A site built largely from helices poses a particular chemical problem. Most of its backbone hydrogen bonds are already satisfied, so a binder must recognize side chains, covering the nonpolar ones without leaving their charged neighbors buried and unpaired. Here the site belongs to PTS fructose transporter subunit IIC from Vibrionaceae, and the binder is a 120-residue nanobody.

Target sequence: MTTEINSSDDITEEFLMTLLCQVGEARAAFMDAMQAARRGDFKQSQSLMKAGDDALVAVHKSQTSLIGFDQGEGKVTMTLILTHIQDHIMTTMLCREMAEEISVIHQKLQKVLDSEKAHI

Starting nanobody: EVQLLESGGGEVQPGGSLRLSCAASGFIFRYDPLSWYRQAPGKQREWVSVIYFNDSSDYAESVKGRFTISRDNAKNTLYLQMSSLRAEDTAVYYCAKHDIGSRRGFATYWGQGTLVTVKP

Folding the sequences together gives this model.
């Protein structure tokens, strides 16, 4: 289903649940990426980060359609479910930033471990 | 407070190039989608391009292949590299920030615009 919003009737329960599921997919991918980096599987970690990013961009495209419809005029009613979805989006963006930093830390740690192994 | 200030507009011959800049402040620059819009005399404002947090981008069909959106997160600056300019590209160009994280509603923040004129 297209995410283009042209009227209040396009903001359906299905539209909102799709957003929530996509955010959940992004968060799960970022969490899995950290686990892969923890195991030293940096190729899989990078693939999972990309999958999470793709899901999150899809969410952002839907949000920009909502913003375009609202035009700052308050046409979009901020229901409890929509507020909840916005909170999930923001916490998932934070999760992404943390996953990226944690991946870098694991990469640096692995390099140190490899260097110590070479000098034993 | 969100502030957006465009610069780099001017007169150019057909086939020429310009690079527009948008200096941004008052928000965490890398989170929200950033866009360029343009408004030709007597016409409605139209979307030109958007860049997302992971630097993926989209373009209006009319500018695809000629315009490149980019940003420098260290300088909080959004760019639009325009090439192969045509008379139809004459417009006031605006940068825009789409507020996807607001719990109070949705908003787009606009700069004051910079004029691009393509003359014969």
């Amino acid at each position: 289903m297209t995410t283009e919003i042209n009227s209040s009737d396009d903001i359906t329960e299905e539209f909102l649940m799709t957003l929530l599921c996509q955010v959940g997919e992004a968060r799960a991918a970022f969490m899995d990426a950290m686990q892969a980096a923890r195991r030293g599987d940096f190729k899989q970690s990078q693939s999972l980060m990309k999958a999470g990013d793709d899901a999150l961009v899809a969410v952002h495209k839907s949000q920009t359609s909502l913003i375009g419809f609202d035009q700052g005029e308050g046409k979009v009613t901020m229901t409890l479910i929509l507020t909840h979805i916005q909170d999930h989006i923001m916490t998932t963006m934070l999760c992404r930033e943390m996953a990226e930093e944690i991946s870098v830390i694991h990469q640096k740690l692995q390099k140190v471990l490899d260097s110590e192994k070479a000098h034993i | 407070e969100v502030q957006l200030l465009e610069s780099g507009g001017g007169e150019v011959q057909p086939g020429g190039s310009l690079r527009l800049s948008c200096a941004a402040s008052g928000f965490i620059f890398r989170y929200d989608p950033l866009s360029w819009y343009r408004q030709a005399p007597g016409k409605q404002r139209e979307w030109v391009s958007v860049i997302y947090f992971n630097d993926s981008s989209d373009y209006a069909e009319s500018v695809k292949g000629r315009f490149t959106i980019s940003r420098d997160n260290a300088k909080n600056t959004l760019y639009l590299q325009m090439s192969s300019l045509r008379a139809e590209d004459t417009a006031v160009y605006y940068c825009a920030k789409h507020d996807i994280g607001s719990r109070r509603g949705f908003a787009t923040y606009w700069g004051q615009g910079t004029l691009v004129t393509v003359k014969p």

All structures are computed, and every verdict rests on a prediction of interface quality rather than a measurement of affinity. Numbering runs sequentially along each chain, not by an antibody scheme, and residues belong to the nanobody unless assigned to the target. Each variant is made from, and compared with, the working design, the best so far. Initially this is the starting nanobody, which has no reliably predicted binding mode.

## Variant 1: I100->F

The CDR3 mutation I100->F leaves the prediction essentially unchanged and is not kept. Neither the branched aliphatic side chain nor the larger aromatic one yields a dependable placement, so contacts cannot be compared.

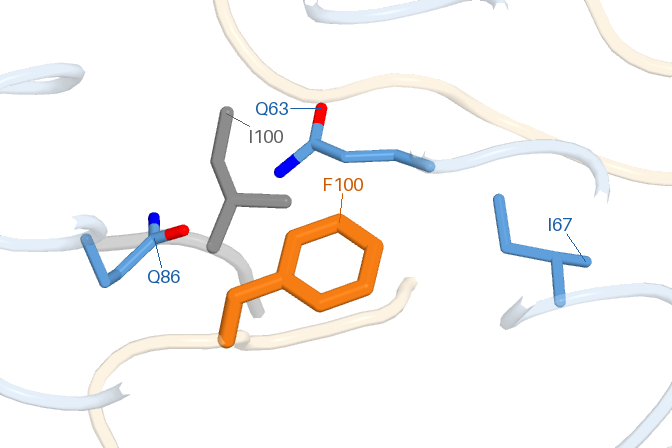
I100->F near target Q63, I67 and Q86, with the old binder overlaid on the new pose (old side chain gray, new orange, target residues blue). Each close-up shows one of several predicted models, with close polar atoms joined by dashes; the text goes by what most predictions agree on, which may be fewer bonds.

## Variant 2: P33->S

The calculation is about neutral toward P33->S in CDR1. Serine frees the backbone from proline's ring and offers a hydroxyl, but the binding mode stays unresolved and the working design stands.

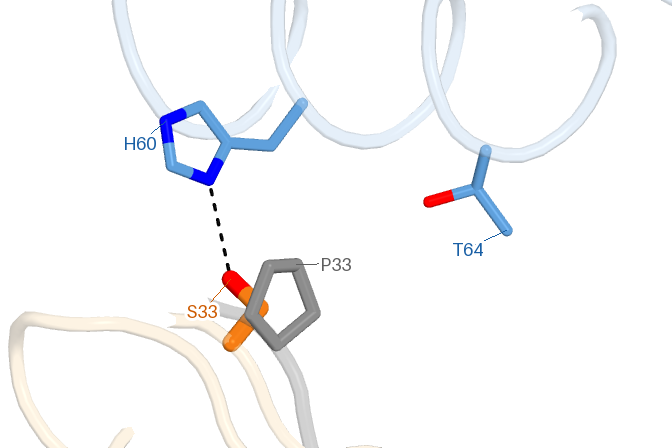
P33->S beside target H60 and T64.

## Variant 3: P33->H, Y52->W, S102->Y

Together, P33->H, Y52->W and S102->Y are disfavored by the calculation. Each CDR receives a bulkier, aromatic side chain, but without a credible complex the decline cannot be traced to any contact.

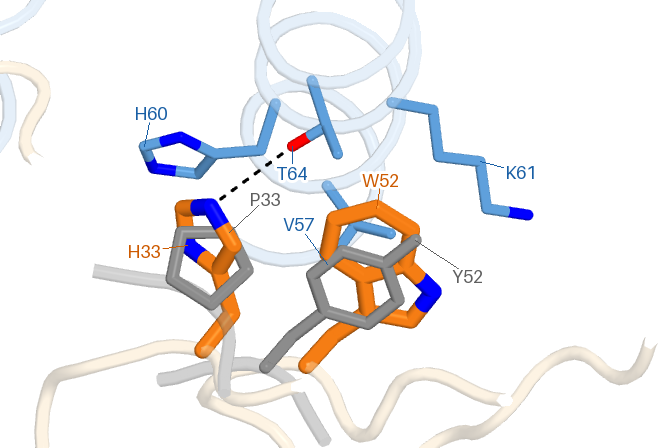
Y52->W and P33->H with target V57, H60, K61 and T64.

## Variant 4: F53->D, T108->M

The predicted effect of F53->D with T108->M is negative. CDR2 trades a nonpolar ring for a carboxylate, and CDR3 a hydroxyl for a longer thioether. The placement remains too uncertain to show why this hurts.

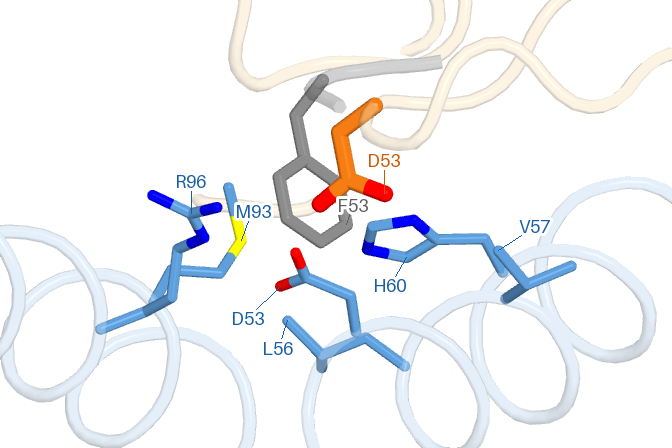
F53->D among target D53, L56, V57, H60, M93 and R96.

## Variant 5: G101->S, A107->R

The CDR3 pair G101->S and A107->R is strongly favored by the calculation, and this variant becomes the working design. A defined complex now emerges, although S101 only grazes target Q86 and M90, and R107 only brushes target I67. Such slight contacts do not explain the gain. An effect on loop conformation is plausible, but neither mutation is tested alone here.

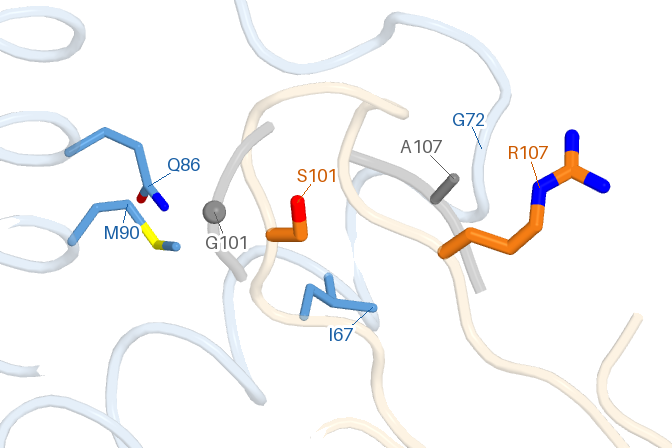
G101->S and A107->R with target I67, G72, Q86 and M90.

## Variant 6: P33->S, I100->F

Combining P33->S with I100->F is expected to reduce affinity. S33 gains a hydrogen bond to target H60. F100 retains isoleucine's packing against target H60, Q63 and I67, but loses its contact with target M93 and its backbone hydrogen bonds to target Q63 and Q86. F29 and Y31 also lose packing. These losses may outweigh the gains, which include a salt bridge from R103 to target D87.

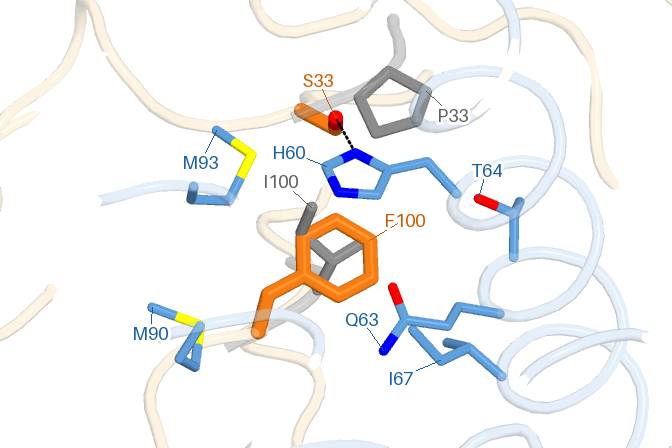
I100->F and P33->S with target H60, Q63, T64, I67 and M93.

## Variant 7: P33->S, D55->G, D99->S

P33->S, D55->G and D99->S have a positive predicted effect, and all three are carried forward. Where proline scarcely reaches target H60 and T64, S33 both hydrogen-bonds to and packs against that histidine. Position 55 has no persistent contact either way, and position 99 remains marginal.

The nanobody shifts, bringing Y31, Y37 and F53 against target M90, I67 and M93, respectively. R30 loses a salt bridge to target E100 but escapes the like charge of target R96. Removing two carboxylates may also suit this acidic target, though no single mutation can take the credit.

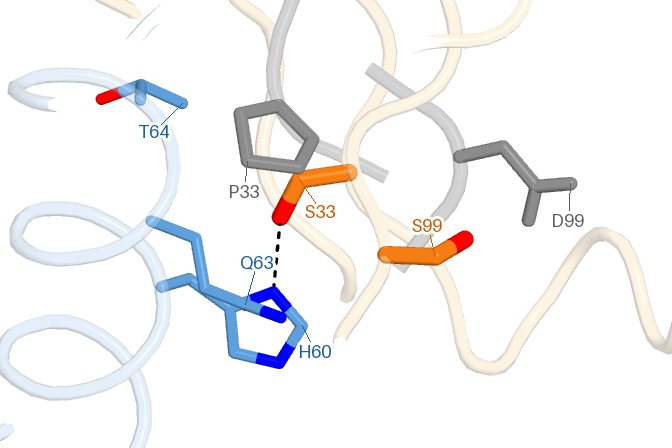
P33->S and D99->S near target H60, Q63 and T64.

## Variant 8: S33->E, N54->R, F106->L

The calculation strongly disfavors S33->E, N54->R and F106->L together, and no longer places the nanobody reliably. In the working design, S33 and N54 hydrogen-bond to target H60 and D53, respectively, while F106 rests against target I11 and L66. Long charged side chains may fit poorly in place of compact polar ones, and losing the ring may add to the cost.

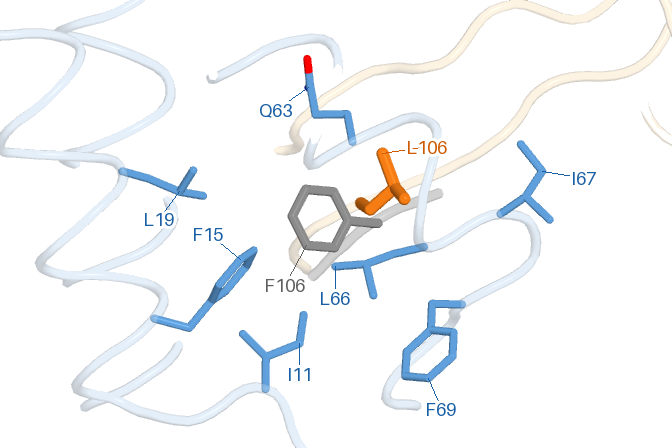
F106->L overlaid on the earlier pose, near target I11, F15, L66 and I67.

## Variant 9: R30->Y, S102->I, R104->S

R30->Y, S102->I and R104->S are expected to reduce affinity sharply. Beforehand, R30 forms a salt bridge with target E97, S102 lies against target T83, and R104 skims target G72. Afterward, no trustworthy binding mode remains. Losing two positive charges against an acidic partner is one possible cause.

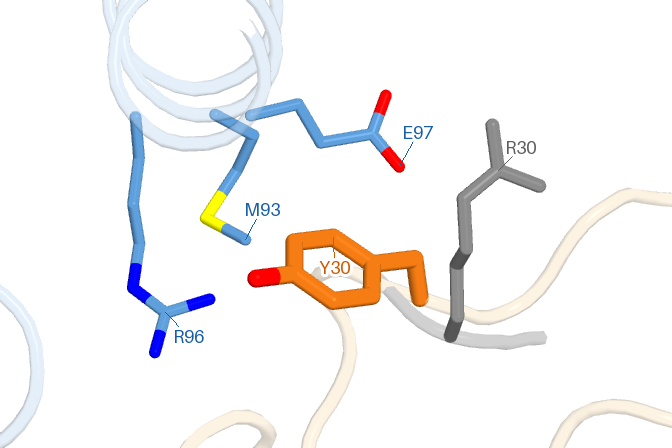
R30->Y overlaid on the earlier pose, beside target M93, R96 and E97.

## Variant 10: I100->Q

I100->Q makes little predicted difference and is not adopted. Isoleucine packs against target Q63 and L82, whereas glutamine makes only glancing contact with target Q86. Nonpolar packing at this position therefore seems dispensable in this arrangement.

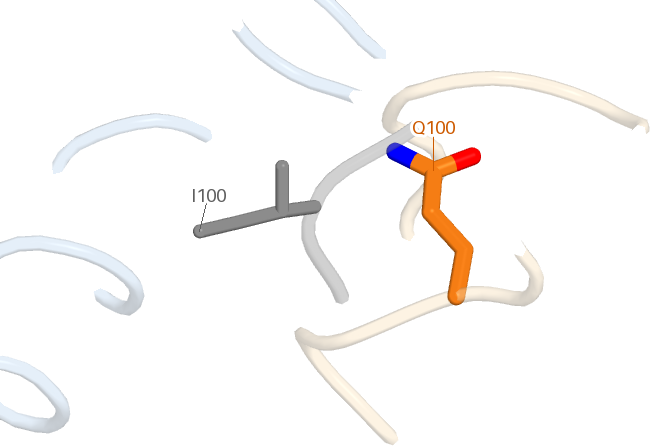
I100->Q with the old binder overlaid on the new pose and no target residue close enough to draw.

## Variant 11: S56->W

For S56->W in CDR2, the predicted effect is strongly negative. Serine sits just within reach of target V57, and with tryptophan the complex is no longer well defined. The indole may be too large for this edge of the interface: a light contact need not mean spare room.

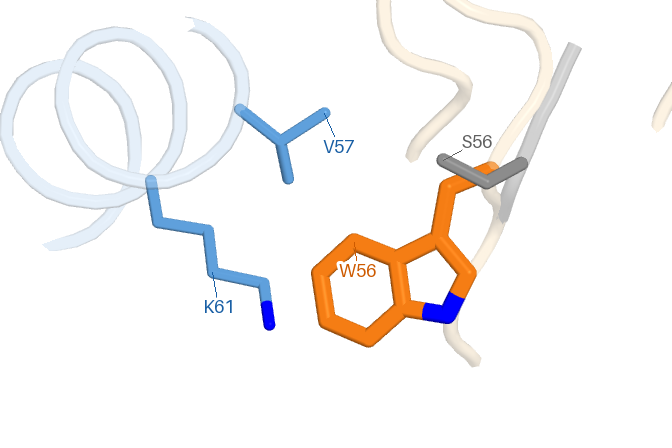
S56->W overlaid on the earlier pose, near target V57 and K61.

## Variant 12: S33->D, R104->I

S33->D with R104->I is heavily disfavored by the calculation. D33 preserves the hydrogen bond and packing with target H60, and I104 gives up only a faint contact with target G72. However, the nanobody moves. F106 gains packing, but Y37 leaves target I67, and target D53 loses both its packing with F53 and its hydrogen bond with N54. Both mutations make the binder more negative, which may contribute.

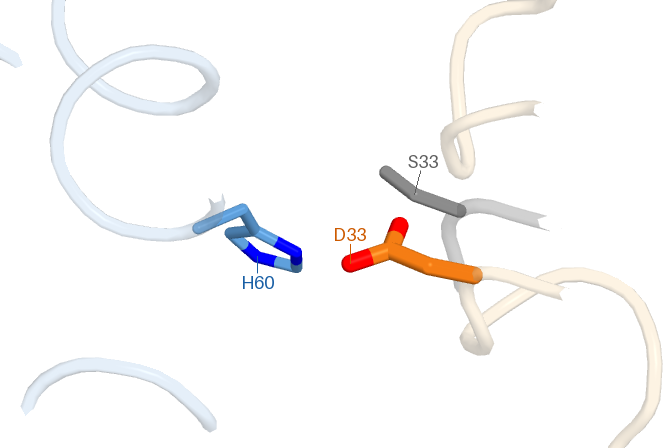
S33->D beside target H60.

## Variant 13: S101->G

The reversion S101->G is expected to enhance affinity and enters the working design. S101 has no lasting target contact, whereas the G101 backbone hydrogen-bonds to target Q63. In the shifted complex, the S102 backbone bonds to target Q86, I100 meets target H60, and D58 forms a salt bridge with target K61. Some packing by S33, Y37 and I100 is lost. Glycine's conformational freedom probably helps CDR3 present its backbone to the two glutamine amides.

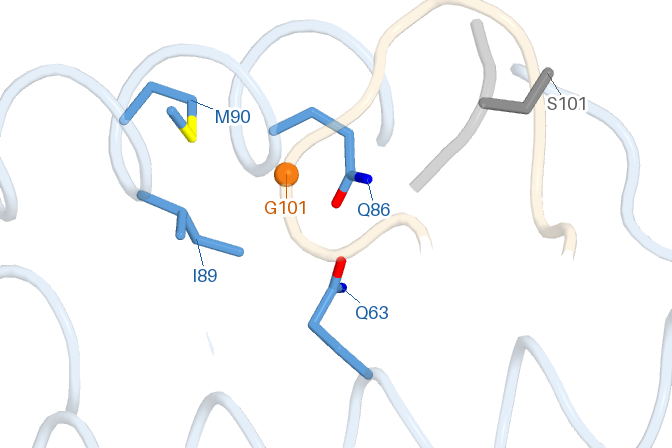
S101->G near target Q63, Q86, I89 and M90, with the old binder overlaid on the new pose.

## Variant 14: F53->M, G101->A

A large negative effect is predicted for F53->M with G101->A. The F53 ring spans target D53, L56, V57, H60, M93 and R96, while methionine reaches only target D53 and L56. A101 packs against target I89 and M90 but lacks the backbone bond to target Q63, and the D58 salt bridge also disappears. Either mutation, or both, could be responsible.

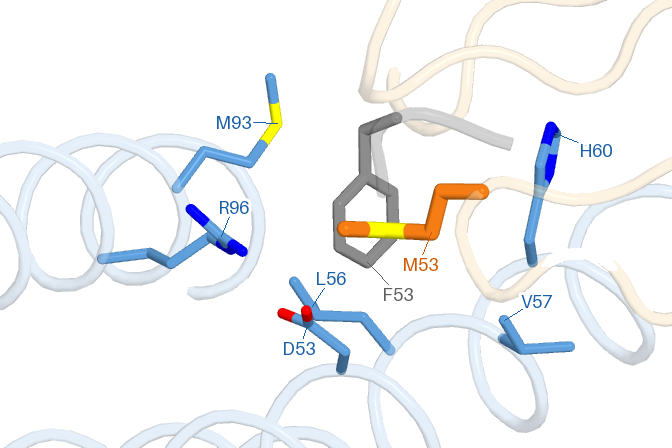
F53->M among target D53, L56, V57, H60, M93 and R96.

## Variant 15: G101->Q, S102->Q, F106->L

G101->Q, S102->Q and F106->L are expected to reduce affinity greatly. The backbone bonds to target Q63 and Q86 vanish, although Q102 finds a hydrogen bond to target D87. F106 fits among target L66, I67, D70, V76, M78, L82 and Q86, and its backbone bonds to that of target G72. Leucine retains only the packing with target I67, D70 and L82. CDR3 thus appears to lose both polar and nonpolar anchors.

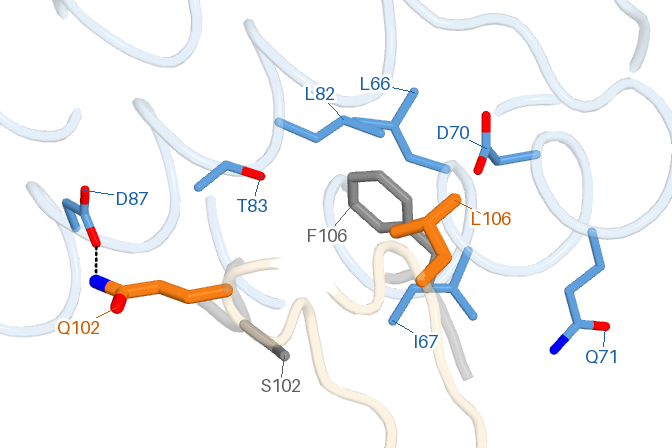
F106->L and S102->Q with target L66, I67, D70, L82 and D87.

## Variant 16: G101->P

On its own, G101->P is strongly disfavored by the calculation. Proline packs against target Q86, but the backbone bond to target Q63 is lost, and I100 pulls away from target H60 and Q63. With a constrained backbone and no amide hydrogen, proline probably cannot reproduce glycine's geometry.

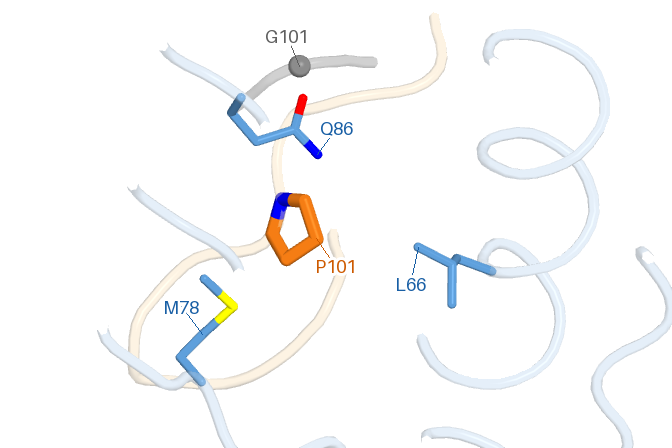
G101->P near target L66, M78 and Q86, with the old binder overlaid on the new pose.

## Variant 17: G101->I, S102->H

The predicted effect of G101->I with S102->H is negative. Neither new residue holds a steady contact, so both backbone bonds to the target glutamines are forfeited, and R103 loses its packing against target T83 and D87. Fresh packing by S33, I100 and T108 apparently does not compensate.

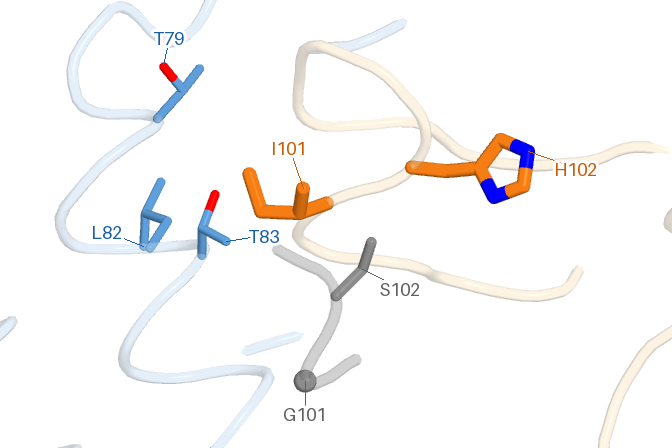
G101->I and S102->H near target T79, L82 and T83, with the old binder overlaid on the new pose.

## The resulting interface

Variant 13 is the best design overall, differing from the start by P33->S, D55->G, D99->S and A107->R. The calculation favors it over the starting nanobody by a wide margin, with moderate confidence in the modelled interface.

Final sequence: EVQLLESGGGEVQPGGSLRLSCAASGFIFRYDSLSWYRQAPGKQREWVSVIYFNGSSDYAESVKGRFTISRDNAKNTLYLQMSSLRAEDTAVYYCAKHSIGSRRGFRTYWGQGTLVTVKP

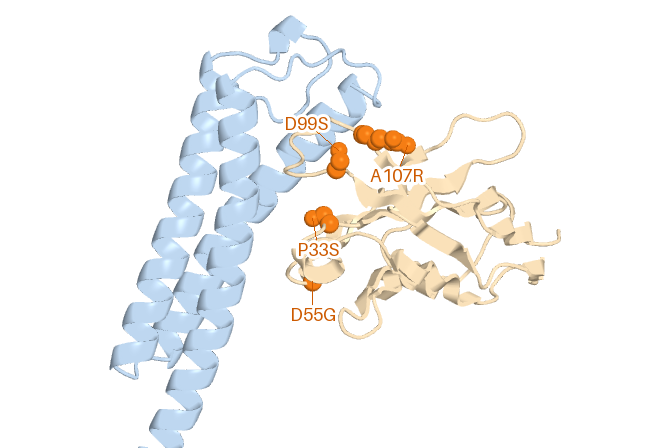
The final complex, with the target pale blue, the binder pale orange and side chains that differ from the start as orange spheres.

The predictions favor aromatic rings over the target's nonpolar patches: F53 near target L56 and M93, F106 near target L66, M78 and L82, Y31 on target M90 and M93, and Y52 on target V57. Compact polar side chains supply hydrogen bonds, from S33 to target H60 and from N54 to target D53. Complementary charges pair R30, D58 and R103 with target E97, K61 and D87, respectively. Most of these preferences are inferred from modelled contacts or combined mutations, and the role of R107 remains unexplained.

The clearest preference is for glycine at 101, in a loop whose backbone at 101 and 102 engages target Q63 and Q86. Position 100 appears more tolerant, accepting glutamine in an earlier working design. The predictions argue against larger or rigid residues at 101, tryptophan at 56, and combinations that remove the ring at 53 or 106 or make the binder more negative.